A nanobody against a gammaproteobacterial antibiotic biosynthesis monooxygenase

An arginine projects from a helix at the binding site of this antibiotic biosynthesis monooxygenase from Gammaproteobacteria, with two glutamates and a lysine nearby and a hydrophobic pocket alongside. All structures and binding effects described here are computed predictions, not measurements.

Target sequence: MLGIVAVLQAQAGKGDALAAEMNKIAAEVRKEEGNHAYNVHQSLDDKDVVMIYEQYTDQAALEAHRENMKGLGGGLKDLLAGRPDVKLFQLAQ

Starting nanobody: EVQLVESGGGLVQTGDSLRLSCAASGSLSGPIRSAWFRQAPGKQRELVARVFFDGSTKYADFAKVRFTISRDTAKQTVYLQMSSLRPEDTAVYYCAVDTEFEDYWGQGTQVTVSS

This is the structural model for those sequences.
């Protein structure tokens, strides 16, 4: 089980729009057989900072997610102020 | 900003080998995958090889025997070792790197194989 934490910086004043767009994407990502979580959060300290928590079965599930994302992310460039910060984790049991 | 810089292309003869390199100038974050594509004049761009974040690889049928993709994560560099080159391998070779949110392409490097 793979976990991902992605931190996105919105352009000034666009945090709510970014969160809304990510929630639209989340609804489609949750249809993926290998996705187990895609949860959108806004920072309590800065509404222009959005965090996504994601879970996938394995590397193949993450590759299927990448193919699905090719059709989903077209509006994000106009909302982001910088490069996403993304970290990958292995479920610890 | 991330820029991809390809190198190692050139003019070679049939049967020769070349090693292409693609270096990223800037930090990439998250699970990345890297690929080489090629485009011959008048043809569509086609996948040559891909390396996934776990190190597994995928090759086009024409590349399976003659080409090897590899990655040095410390240097943020992906390589394509090409051997037994043929005139039909003549193309511009492009490096591509993507993450969940970002997609980068190099400007390409010309490989020309003379008979």

Residues are numbered sequentially along each chain, without an antibody numbering scheme. Mutations are always in the binder, and each variant is built on and compared with the parent sequence, the best design up to that point.

Following D54Y and F101W together, the binder is predicted to bind less tightly. In the parent, CDR2's Asp54 rests against target Gln59, and CDR3's Phe101 fills a pocket of target Ala6, Leu8, Met22, Met69, Leu76, Pro84 and Val86. The variant has no reliable pose. Tryptophan may overfill the pocket, but either mutation could be responsible.

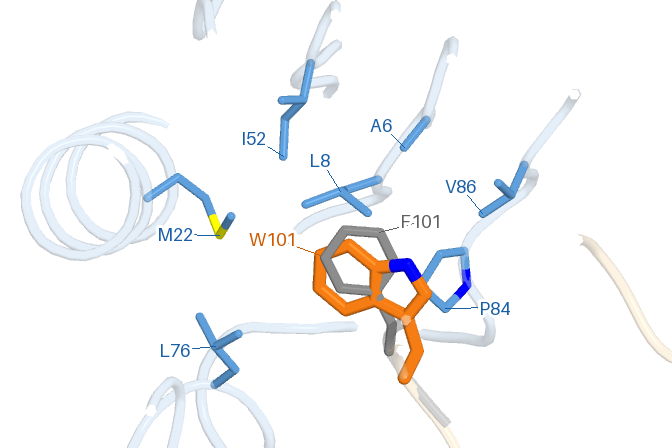
F101W among target Leu8, Met22, Leu76 and Val86, with the old side chain gray, the new one orange and target residues blue. In every panel, a dashed line is a polar contact in that particular model; the text counts only contacts that most of the models share.

If the binder takes on F53A, its engagement with the target will likely be impaired. Phe53 in CDR2 covers target Leu2, Gln59, Leu62 and Leu88. The alanine variant cannot be placed with confidence, and a methyl group presumably leaves this leucine-rich patch uncovered.

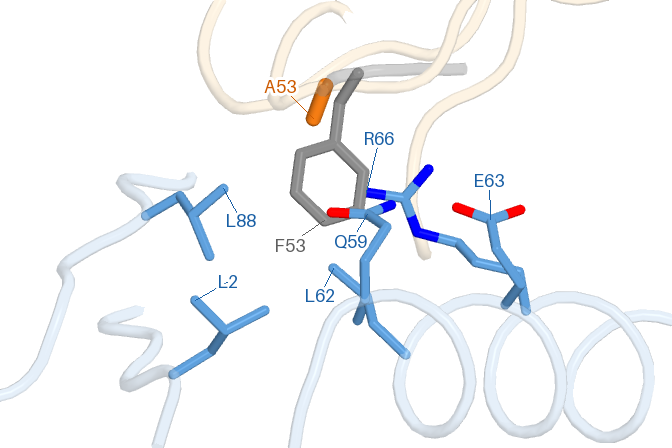
F53A with target Leu2, Gln59, Leu62 and Leu88.

According to the structural model, D98I greatly decreases binding. Asp98 in CDR3 forms a salt bridge with target Arg66, the helix arginine. No dependable pose emerges with isoleucine, which would put a hydrocarbon where the arginine had a countercharge.

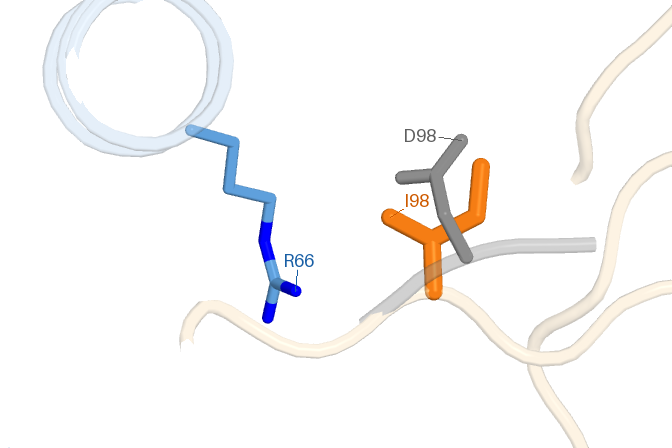
D98I beside target Arg66.

Should F52Y and E102D be adopted, the target is expected to be held more tightly. Tyr52 in CDR2 lies against target Gln59 and Glu63, as phenylalanine did. In CDR3, Glu102 packed on target Arg83 and Pro84 and formed a salt bridge with Arg83, whereas the shorter Asp102 only grazes them and Arg66.

CDR1 also shifts: Ser29 gains a hydrogen bond to target Asp85 and Ile32 meets Leu62, while Ser27 and Pro31 lose contacts. Neither mutation can be credited alone, and both enter the parent sequence.

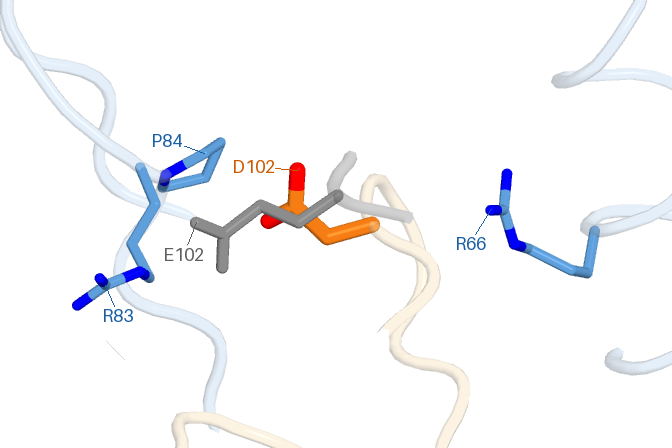
E102D with target Arg66, Arg83 and Pro84.

Following S29T, weaker binding is predicted. Ser29 in CDR1 hydrogen-bonds to target Asp85 and the backbone of Val86. Threonine keeps both bonds but loses the packing against Asp85, so its extra methyl may prevent a close approach to this strand.

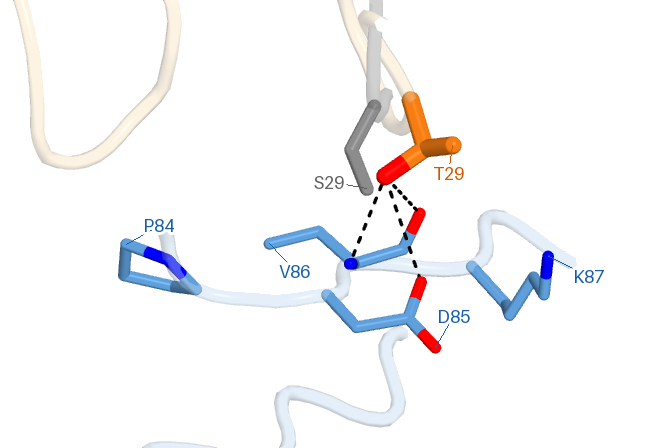
S29T beside target Asp85 and Val86.

With Y52H, engagement will likely be impaired. Histidine still touches target Gln59 and Glu63, but the surrounding contacts rearrange. Binder Pro31 and Phe53 gain some, while Ser29 loses its packing on target Asp85 and Ile32 leaves Leu62 and Arg66. The smaller, more polar ring may seat the loops less well.

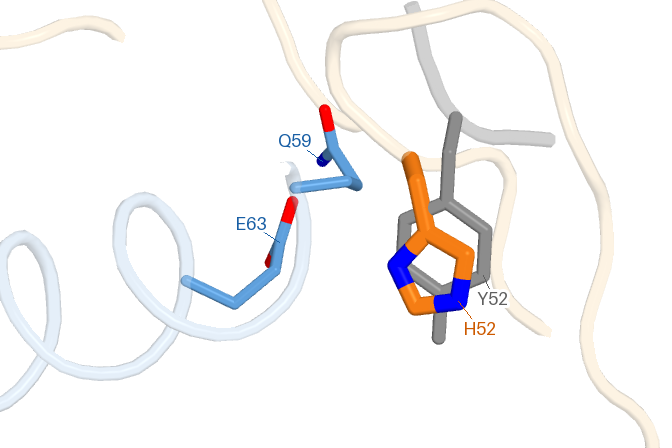
Y52H with target Gln59 and Glu63.

In the model, Y52N sharply decreases binding. The binding mode becomes uncertain once asparagine replaces the ring lying on target Gln59 and Glu63. Together with the histidine result, this suggests that the helix surface favors a broad aromatic face over a smaller polar group.

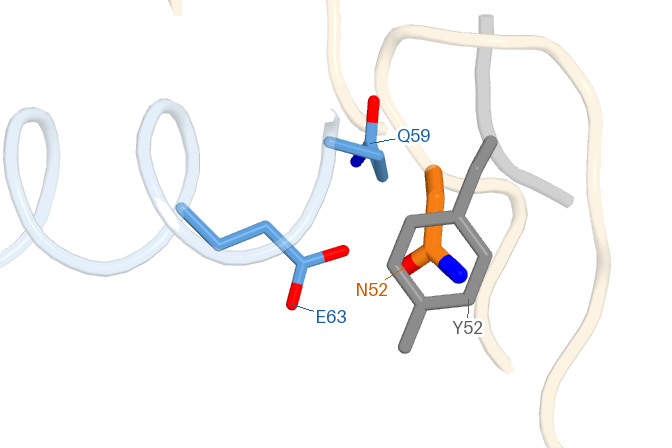
Y52N with target Gln59 and Glu63.

Should G30L be adopted, the predicted hold on the target is far weaker. Gly30 in CDR1 makes a backbone-to-backbone hydrogen bond with target Val86. The leucine variant yields no credible pose, perhaps because a side chain crowds the strand or disfavors a backbone shape that glycine allows.

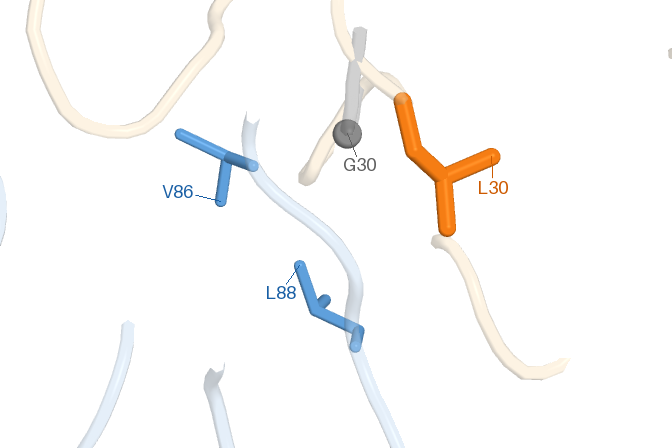
G30L near target Val86 and Leu88.

Following E100Q, the binder is expected to bind less tightly. Glu100 in CDR3 packs on and hydrogen-bonds to target His65, and its backbone bonds to Arg66. It also sits near the like charge of target Glu54. Glutamine would remove that repulsion, yet its pose is unresolved, hinting that the carboxylate is worth more than it costs.

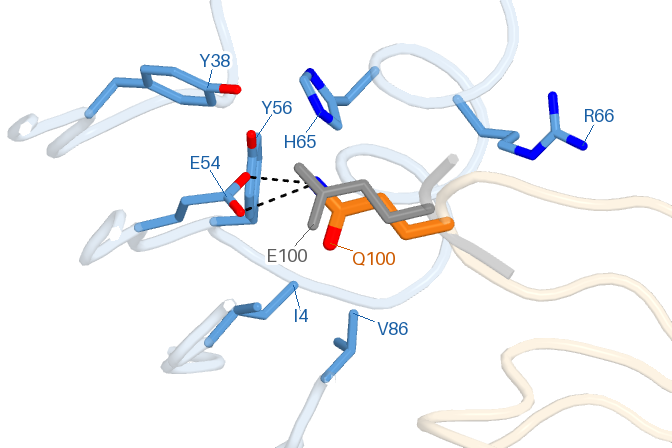
E100Q with target Tyr38, Glu54, His65 and Arg66.

If the binder takes on E100M, engagement will likely suffer. Methionine offers similar reach but cannot replace glutamate's hydrogen bond to target His65, and the complex is not confidently modelled. Both neutral substitutions thus point to a preference for an acid here.

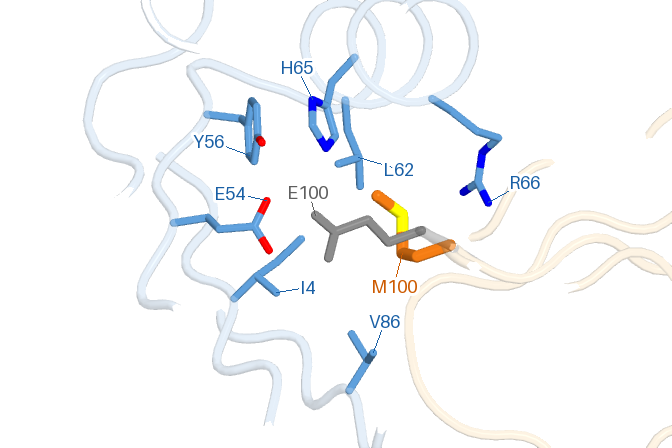
E100M with target Glu54, His65 and Arg66.

According to the model, F101V greatly decreases binding. The parent's Phe101 contacts target Leu8, Met22, Met69, Leu76, Pro84 and Val86, while the valine variant finds no trustworthy placement. Valine is hydrophobic but probably too short to fill the pocket.

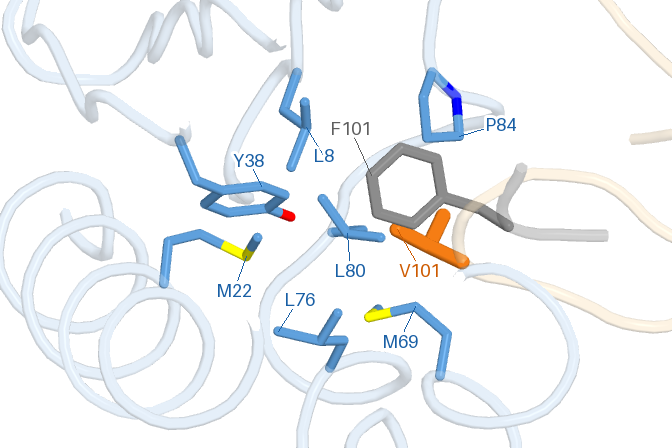
F101V among target Leu8, Met22, Met69, Leu76 and Pro84.

Should D103E be adopted, the target is predicted to be held more tightly. Either acid at this CDR3 position only brushes target Arg66, so direct contact does not explain the gain. The effect may be indirect: binder Asp98 now packs on Arg66 and recovers a salt bridge with it that the parent's model lacks. D103E joins the parent sequence.

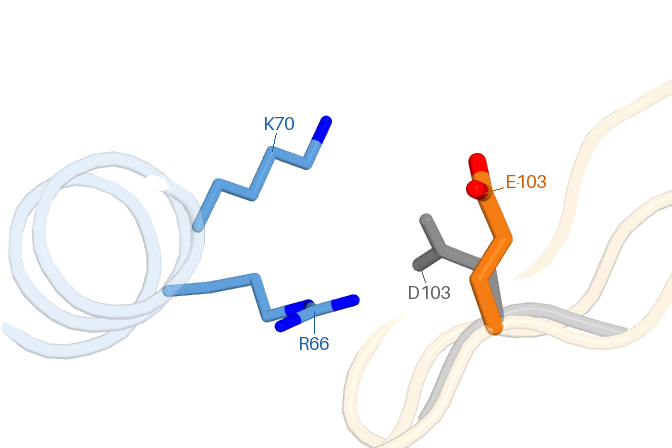
D103E near target Arg66 and Lys70.

Following Y104D, the model predicts looser binding. Tyr104, at the end of CDR3, packs against target Arg83, which aspartate scarcely reaches. Binder Ser29 and Ile32 also lose packing. An aromatic face against the arginine seems more useful here than a short side chain of opposite charge.

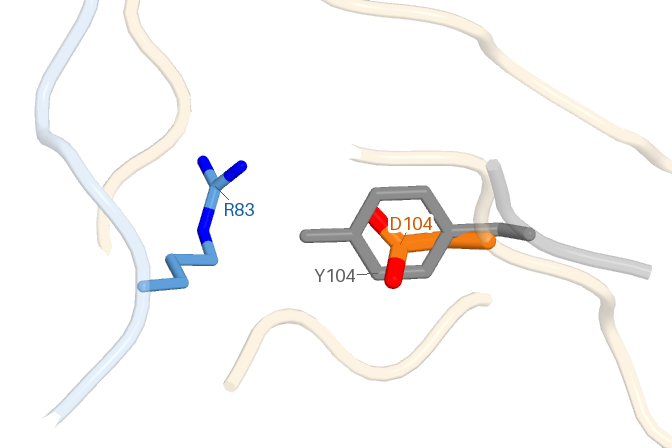
Y104D beside target Arg83.

If the binder takes on R33Y, its engagement will likely be enhanced. Arg33 in CDR1 forms salt bridges with target Glu63 and Glu67 but lies close to the positive Arg66 and Lys70. Tyrosine instead packs on Arg66 and hydrogen-bonds to Glu67 and Lys70.

Target Glu63 finds new partners in binder Arg50 and Tyr52, and binder Asp98 gains a salt bridge to Lys70, although the Ile32 contact with target Leu88 and the Glu100 bond to target Tyr38 are lost. A neutral, polar ring plausibly suits this mixed-charge helix because it engages both kinds of charge without repulsion. R33Y is carried forward.

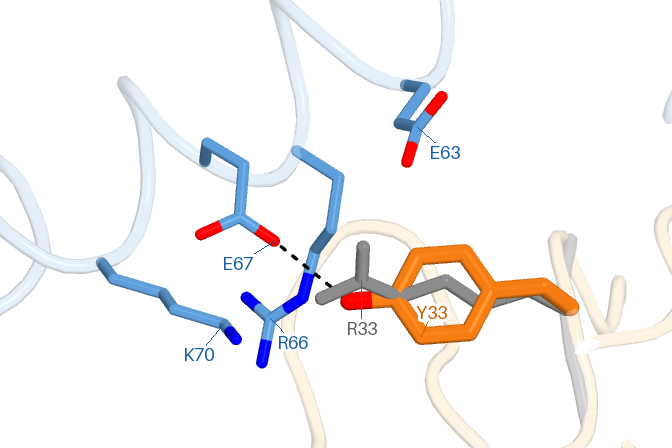
R33Y with target Glu63, Arg66, Glu67 and Lys70.

In the structural model, T99Y strongly reduces binding. Thr99 in CDR3 hydrogen-bonds to target Arg66 through its backbone, and the tyrosine variant has no convincing pose. That contact alone does not explain the loss, though a bulky ring might distort the loop that carries Glu100 and Phe101.

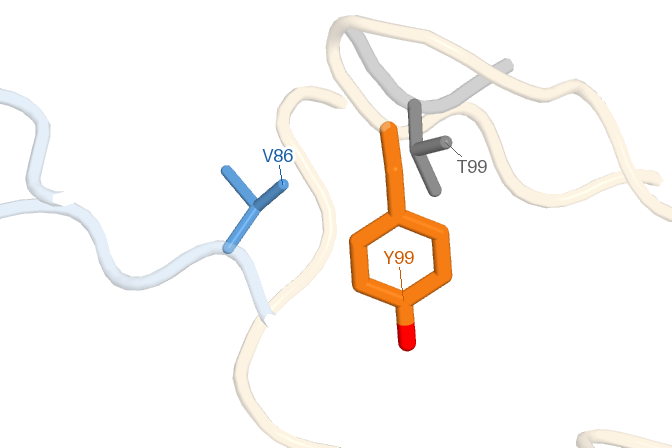
T99Y near target Val86.

Should D102Q be adopted, the target is expected to be held more weakly. In the current parent, Asp102 packs on target Arg83 and forms a salt bridge with it, while glutamine barely reaches Arg83 or Arg66. Binder Ser27, Ser56 and Glu100 gain contacts, but Glu1 loses its own bridge to Arg83, and Tyr33 and Phe53 lose some packing. A negative charge near Arg83 appears helpful, even though the bridge is not present in every model.

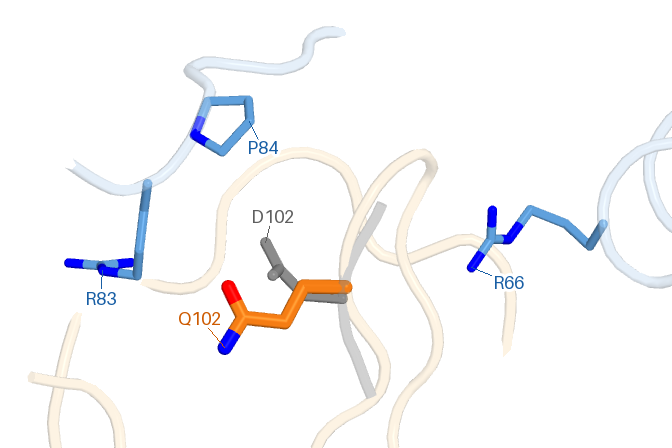
D102Q with target Arg66, Arg83 and Pro84.

The best design carries R33Y, F52Y, E102D and D103E. It is predicted to bind far better than the starting nanobody, with moderate confidence in the modelled interface.

Final sequence: EVQLVESGGGLVQTGDSLRLSCAASGSLSGPIYSAWFRQAPGKQRELVARVYFDGSTKYADFAKVRFTISRDTAKQTVYLQMSSLRPEDTAVYYCAVDTEFDEYWGQGTQVTVSS

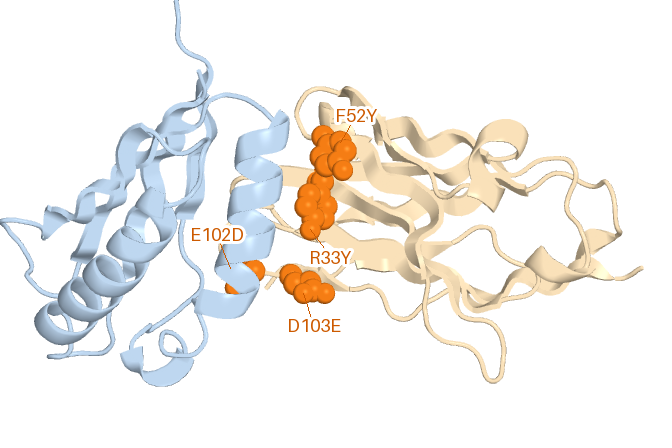
The final complex, with the target pale blue, the binder pale orange and side chains that differ from the start as orange spheres.

The predictions favor a binder with two hydrophobic anchors: Phe101 in the pocket around target Met22, Met69 and Leu76, and Phe53 on the patch of target Leu2, Leu62 and Leu88. Along the charged helix, they favor Tyr33 against target Arg66, Glu67 and Lys70, and Tyr52 on Gln59 and Glu63. Acids are preferred at binder position 98 for target Arg66 and Lys70, at 100 for His65 and at 102 for Arg83, which also takes the ring of binder Tyr104. Glutamate is favored over aspartate at 103, probably indirectly.

Where CDR1 meets the target strand at Asp85 and Val86, the models prefer the small Ser29 and Gly30. They argue against adding bulk at binder positions 29, 30 or 99, shrinking the aromatic side chains, neutralizing the acids at 98, 100 or 102, and placing a positive charge at 33 beside target Arg66 and Lys70.